Substitutions in a minibinder for bacterial DnaJ

The target is the bacterial molecular chaperone DnaJ.

Target sequence: MLVNKTLHHAYGTEQASTTDNNELKVPKSDNPLIWPVLSLLQSTNQSWKVHHLASELQAKGLMYNLDPLPEKDLFKRNFLLMNALYELQDILIPKQWLQVKAMEIQIFRIIPANADVQHICDGALRDYYLDWANYDASVNVIQEMLESFWSSYQEYIGVNTQLMHQGHALTVFELDDTATDKDIRKQWRKLALKWHPDREQGNAERFREVCEAWQTLRN

Starting binder: MSDEAIAEIFAGWALTYASSKHGSGHPLSEDELFDILEDLIEDDDDDDDFDFDFDLLFALFRAFRRR

Co-folded model of the target and the binder:
Amino acid sequence: MLVNKTLHHAYGTEQASTTDNNELKVPKSDNPLIWPVLSLLQSTNQSWKVHHLASELQAKGLMYNLDPLPEKDLFKRNFLLMNALYELQDILIPKQWLQVKAMEIQIFRIIPANADVQHICDGALRDYYLDWANYDASVNVIQEMLESFWSSYQEYIGVNTQLMHQGHALTVFELDDTATDKDIRKQWRKLALKWHPDREQGNAERFREVCEAWQTLRN
Amino acid sequence: MSDEAIAEIFAGWALTYASSKHGSGHPLSEDELFDILEDLIEDDDDDDDFDFDFDLLFALFRAFRRR
Repeated sequence: MLVNKTLHHAYGTEQASTTDNNELKVPKSDNPLIWPVLSLLQSTNQSWKVHHLASELQAKGLMYNLDPLPEKDLFKRNFLLMNALYELQDILIPKQWLQVKAMEIQIFRIIPANADVQHICDGALRDYYLDWANYDASVNVIQEMLESFWSSYQEYIGVNTQLMHQGHALTVFELDDTATDKDIRKQWRKLALKWHPDREQGNAERFREVCEAWQTLRN
Repeated sequence: MSDEAIAEIFAGWALTYASSKHGSGHPLSEDELFDILEDLIEDDDDDDDFDFDFDLLFALFRAFRRR
């Protein structure tokens, strides 16, 4: 049980209304969002997105500020919601499976024909959100995770690790040698979004080329 | 931690971030999220210390990988 004093203070002392006679498992944490989230999930049969759940909790007055720094407040609020979802996942087994993905959060009834639904769960993601040490992650830790993610993604899509010549990289960015670092960063964002392969107008080969030019120009 | 887990963590943060910037309490469609993120990139000139915003935006595209 790793709910810290700040979280308890912000939400007050609220025990989940549990009776062992109802065969519900006791939550492993004092996360105040567990039962409100369950109530929301049970109110419809549709799947949820994580920000939709957050918006509904905010409308109910349950999304408090958890940190004076806006970035850390965002991470803490998101951690609290995702932790509640994974605690519920444990509570609902074996009768129900709660799928937890940022874009698709939904309860399924477990029957012998769909008993392998649990095999879709990413164990590392679950471990992350059940570990309360991650609730108050420092900005440095978050930045290291972002850099790791970016490096791994570039390797996955086949970005060439050999640095592009700077003159060619500027040409890819449609810039000349008078471009400032700010110009380069702004152009990076524009081209990366424009060519992103998940967009209808995107292009994986152009996106890789932009990533390769960025490797050179960011240094 | 796996690359998929990191992507999901950032997708959750990106969705919550984009929703807070939009000021809406309703769920956003994929196209609306792209439009918001495109606008944020153009307007991010005031806080251009944050390469973080692009990495967050990129994680969100992983969340939309269903196309």

All structures and outcomes here are predictions from a model, untested by experiment.

Q: What happens when the binder takes I to A at position 9, E to F at 38 and D to F at 45?

A: The variant is predicted to bind far worse, so the starting design remains the current lead. In the binder's first helix, I9 rests against target L125, Y128, Y129 and M145, while second-helix E38 forms a salt bridge with target R199. Losing nonpolar bulk and a charge pair could both hurt, but the variant cannot be placed reliably.

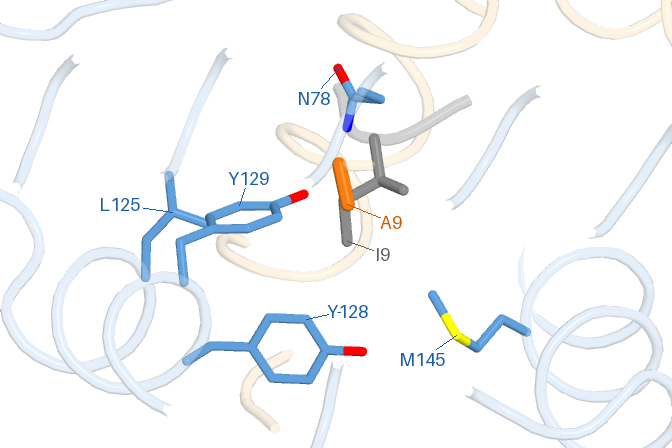
I to A at binder position 9, old side chain gray and new orange, with target L125, Y128, Y129 and M145 in blue. Only one of the repeated predictions is pictured each time, with dashes for its possible hydrogen bonds; a bond that most other predictions lack is treated as absent in the text.

Q: What does F to Y at position 10 do alone?

A: Predicted affinity is lower. First-helix F10 lies against target M145 and L146, nonpolar neighbors that may accommodate a hydroxyl poorly. The tyrosine's own contacts are uncertain.

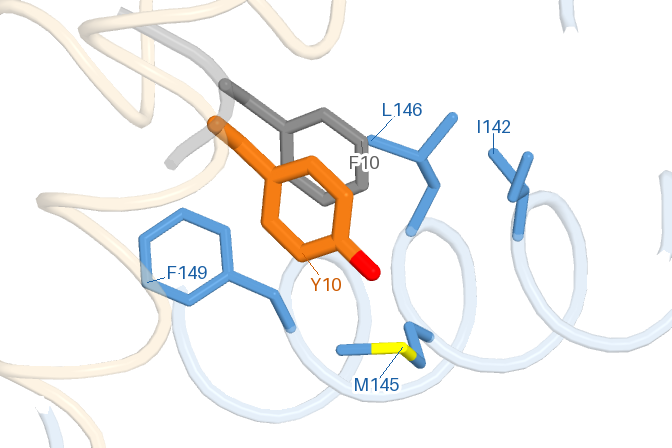
F to Y at position 10, beside target M145 and L146.

Q: How about F to E at position 10, with loop substitutions L to R at 28 and D to F at 48?

A: This is computed to be strongly unfavorable. No dependable structure emerges, but a charge facing target M145 and L146 plausibly costs more than a hydroxyl. The loop substitutions may also contribute.

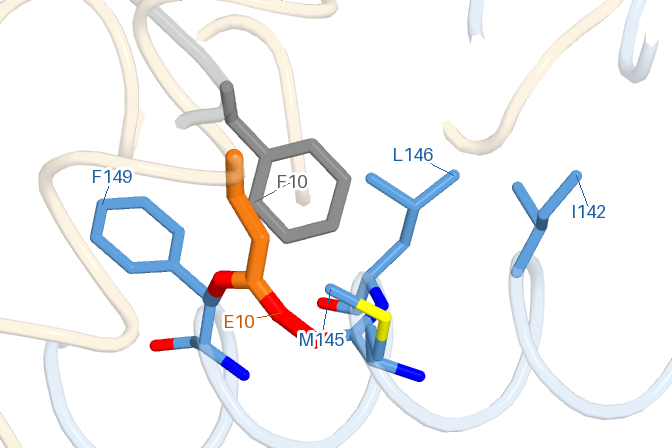
F to E at position 10, beside target M145 and L146.

Q: What follows from W to R at position 13, F to Y at 34 and D to Y at 45?

A: Together they are predicted to destabilize the complex. First-helix W13 contacts target F75, N78 and I142, a largely nonpolar patch that may not suit arginine. The new arrangement is too uncertain to confirm this.

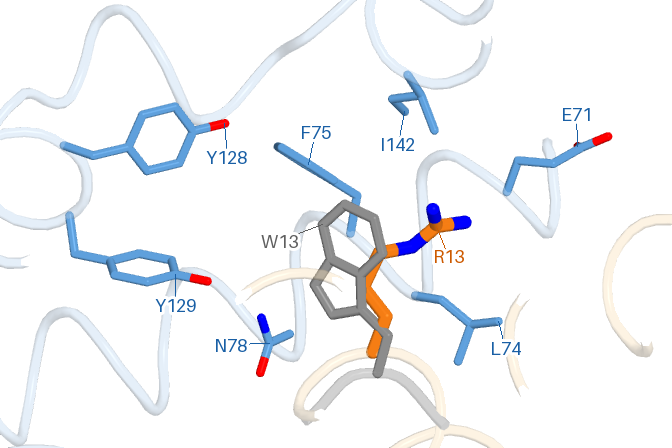
W to R at position 13, near target F75, N78 and I142.

Q: How does the binder fare with T to I at position 16, S to E at 20 and F to L at 34?

A: It is predicted to bind better and becomes the current lead. In the first helix, T16 touches target L74, whereas I16 also reaches V50, H51, A54 and N78. E20 replaces an unengaged serine and pairs with target R77. Second-helix L34 gives up the phenylalanine's contacts with target L193 and R199, a loss the added packing and salt bridge probably outweigh.

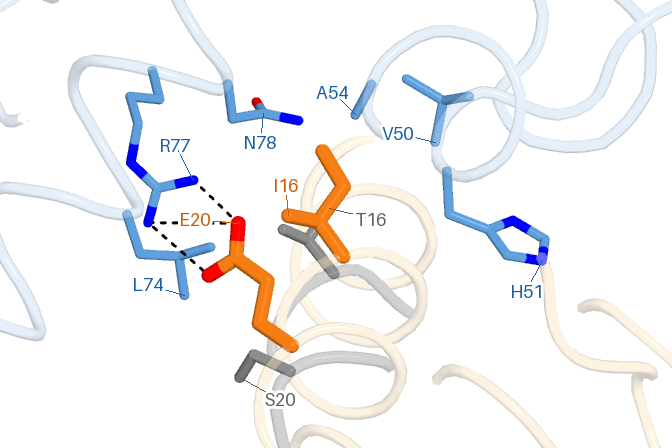
T to I at position 16 and S to E at 20, with target A54, L74 and R77.

Q: What comes of I to N at position 9, D to E at 45 and F to Y at 61?

A: Predicted affinity is lower than for the new lead. Binder N9 hydrogen-bonds to target Y129 but loses Y128, while third-helix Y61 adds contacts with target H196 and D198. As with alanine, the result suggests that position 9 needs nonpolar bulk, though neither variant isolates it.

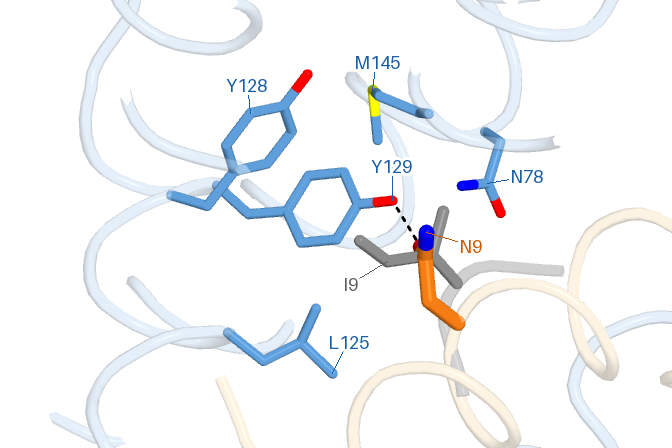
I to N at position 9, among target L125, Y128 and Y129.

Q: What is the effect of W to M at position 13?

A: The substitution is predicted to stabilize the complex and is carried forward. Methionine keeps contact with target F75 and N78, trades I142 for L74, and forgoes the hydrogen bond to N78. A flexible nonpolar chain may fit here more easily than bulky tryptophan or charged arginine.

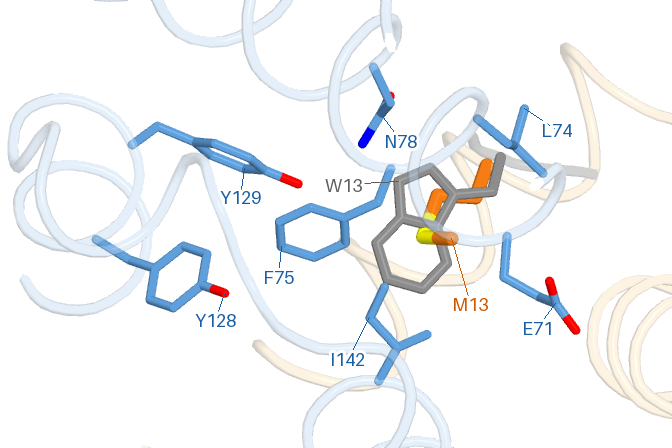
W to M at position 13, near target L74, F75 and N78.

Q: How do A to L at position 5, L to V at 40 and F to W at 50 compare with the current lead?

A: Predicted affinity is higher, and all three are kept. Loop residue F50 has no consistent partner in the preceding lead, but W50 lies against target E71, V139, I142 and Q143. First-helix L5 reaches target A124 as well as L125, while second-helix V40 loses a marginal contact with target R189. Greater surface burial at positions 5 and 50 is a likely explanation.

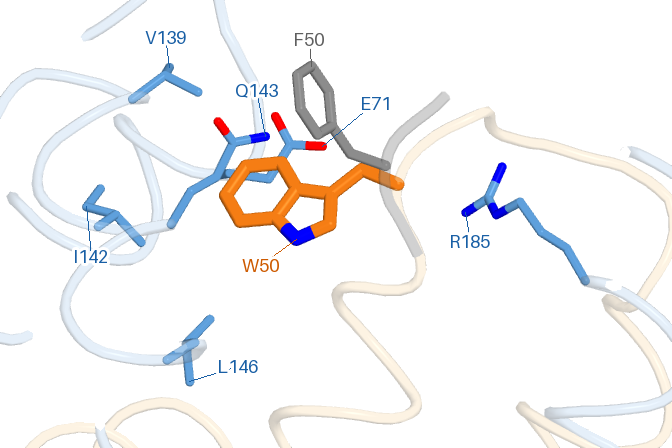
F to W at position 50, with target E71, V139, I142 and Q143.

Q: What about D to S at position 3, L to V at 5 and W to R at 50?

A: This variant is predicted to bind much worse. Binder R50 leaves the tryptophan's patch and approaches target R189, where like charges may repel. In the first helix, S3 loses the aspartate's hydrogen bond to target S152, while V5 keeps the leucine's partners.

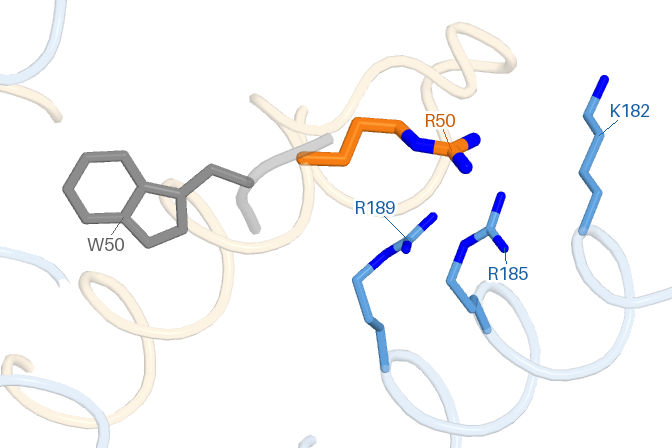
W to R at position 50, with the old binder overlaid on the new pose near target R185 and R189.

Q: How does the complex respond to Y to L at position 17, D to S at 45 and F to W at 58?

A: The combination is computed to be unfavorable. First-helix L17 only grazes target L74, on which tyrosine rests, and loop residue S45 loses the salt bridge to target K186. Third-helix W58 retains target W150, H196 and F207 and adds A192, apparently without compensating.

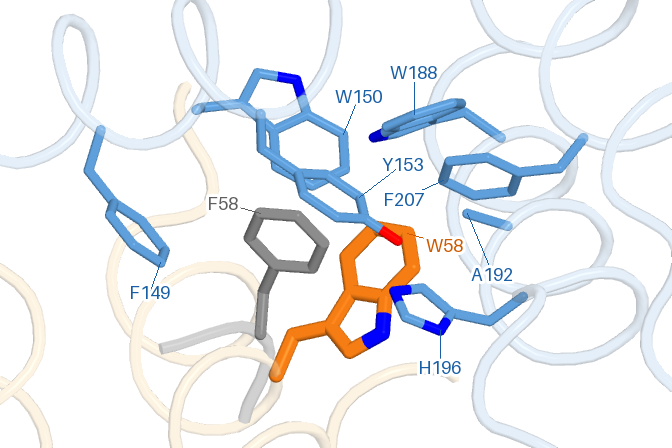
F to W at position 58, among target W150, A192, H196 and F207.

Q: What results from E to A at position 8, G to S at 12 and F to Y at 52?

A: Predicted affinity is far lower. Local contacts do not explain this: A8 still touches target L125, S12 gains a hydrogen bond to target N78, and third-helix Y52 adds target L74. Losses elsewhere may matter, including the salt bridge from binder D51 to target R185.

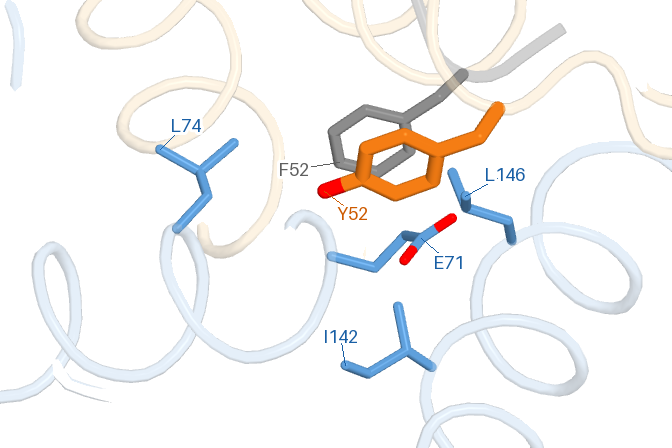
F to Y at position 52, near target E71, L74 and L146.

Q: And I to E at position 6, F to L at 52 and A to G at 59?

A: These are predicted to destabilize the complex greatly. First-helix E6 exchanges packing against target F149 for a hydrogen bond to S148, and L52 no longer reaches target L146. Both reduce nonpolar contact, and glycine may also loosen the third helix.

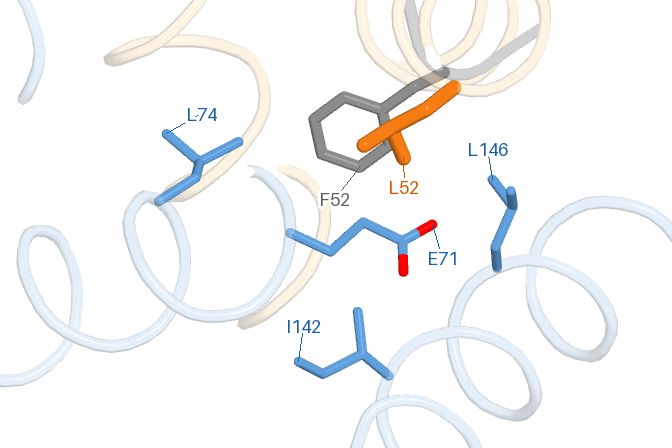
F to L at position 52, near target E71 and L146.

Q: What happens with D to E at position 46, D to L at 53 and F to K at 54?

A: The design is predicted to bind worse. In the third helix, L53 cannot keep the salt bridge to target R189. Binder F54 nestles against target W150, W188 and A192, whereas K54 lies along R189, probably a poor exchange for aromatic packing.

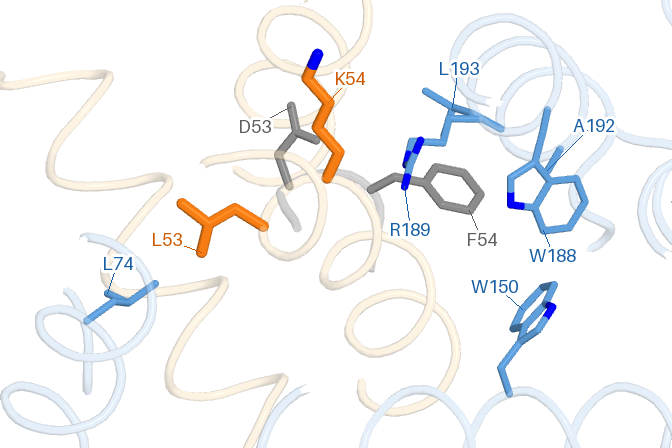
F to K at position 54 and D to L at 53, with target W150, W188 and R189.

Q: What does A to H at position 63 do alone?

A: It is computed to be highly unfavorable. Unlike alanine, this third-helix histidine touches target M103. However, binder L33 loses target H51 and M103, and binder D53 loses its pairing with target R189. The larger side chain may displace more useful interactions.

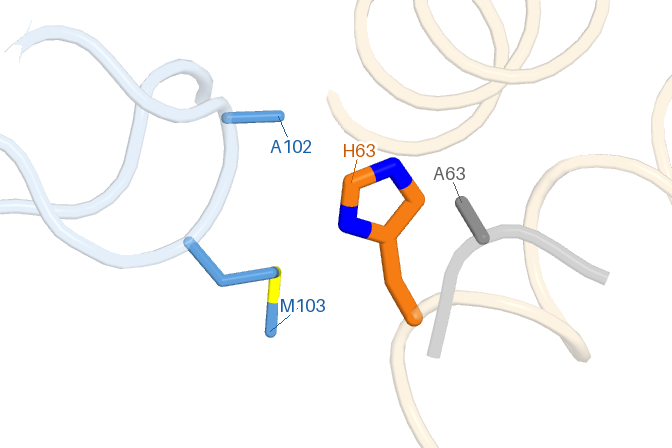
A to H at position 63, beside target A102 and M103.

Q: How about F to L at position 10, W to F at 50 and F to L at 52?

A: Predicted affinity is lower. Binder L10 trades target I142 for F149, F50 gains target L146 but loses E71, V139 and I142, and L52 loses target L146. All remain nonpolar, so size and shape appear to matter too.

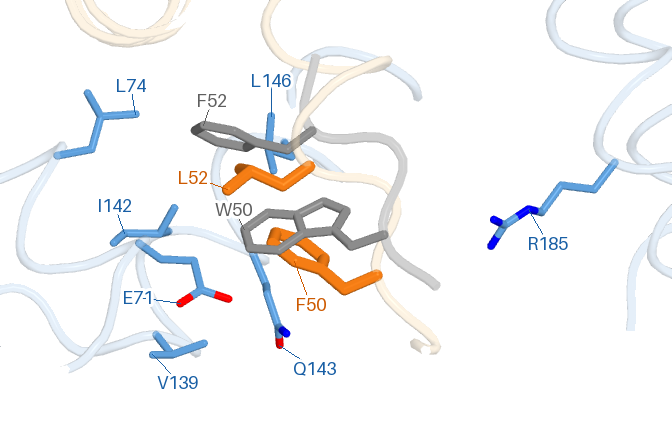
W to F at position 50 and F to L at 52, with target E71, V139, I142 and L146.

The best design overall carries L5, M13, I16, E20, L34, V40 and W50, and is predicted to bind far better than the start.

Final binder: MSDELIAEIFAGMALIYASEKHGSGHPLSEDELLDILEDVIEDDDDDDDWDFDFDLLFALFRAFRRR

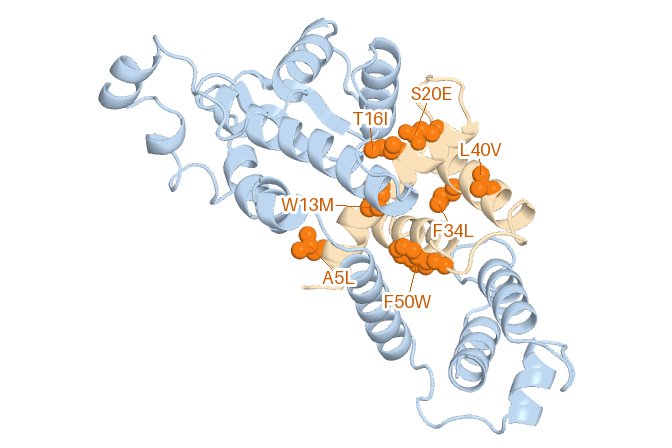
The final complex, target pale blue and binder pale orange, with substituted side chains as orange spheres.

The predictions favor a nonpolar face on the binder's first helix: L5 and I9 against target A124, L125, Y128 and Y129, and I6 and F10 along target I142 to F149. Around target L74 and N78, they favor flexible methionine at 13 and branched isoleucine at 16. Aromatic side chains appear to suit positions 50 and 52, near target I142 and L146, and positions 54 and 58, beside target W150.

The favored design also pairs acidic binder residues with basic target ones: E20 with R77, E38 with R199, D45 with K186, and D51 and D53 with R189. The predictions argue against polar or charged replacements at the nonpolar sites, smaller side chains at 9, 10, 50 and 52, and histidine at 63. Only positions 10, 13 and 63 are varied alone, so the other preferences are more tentative.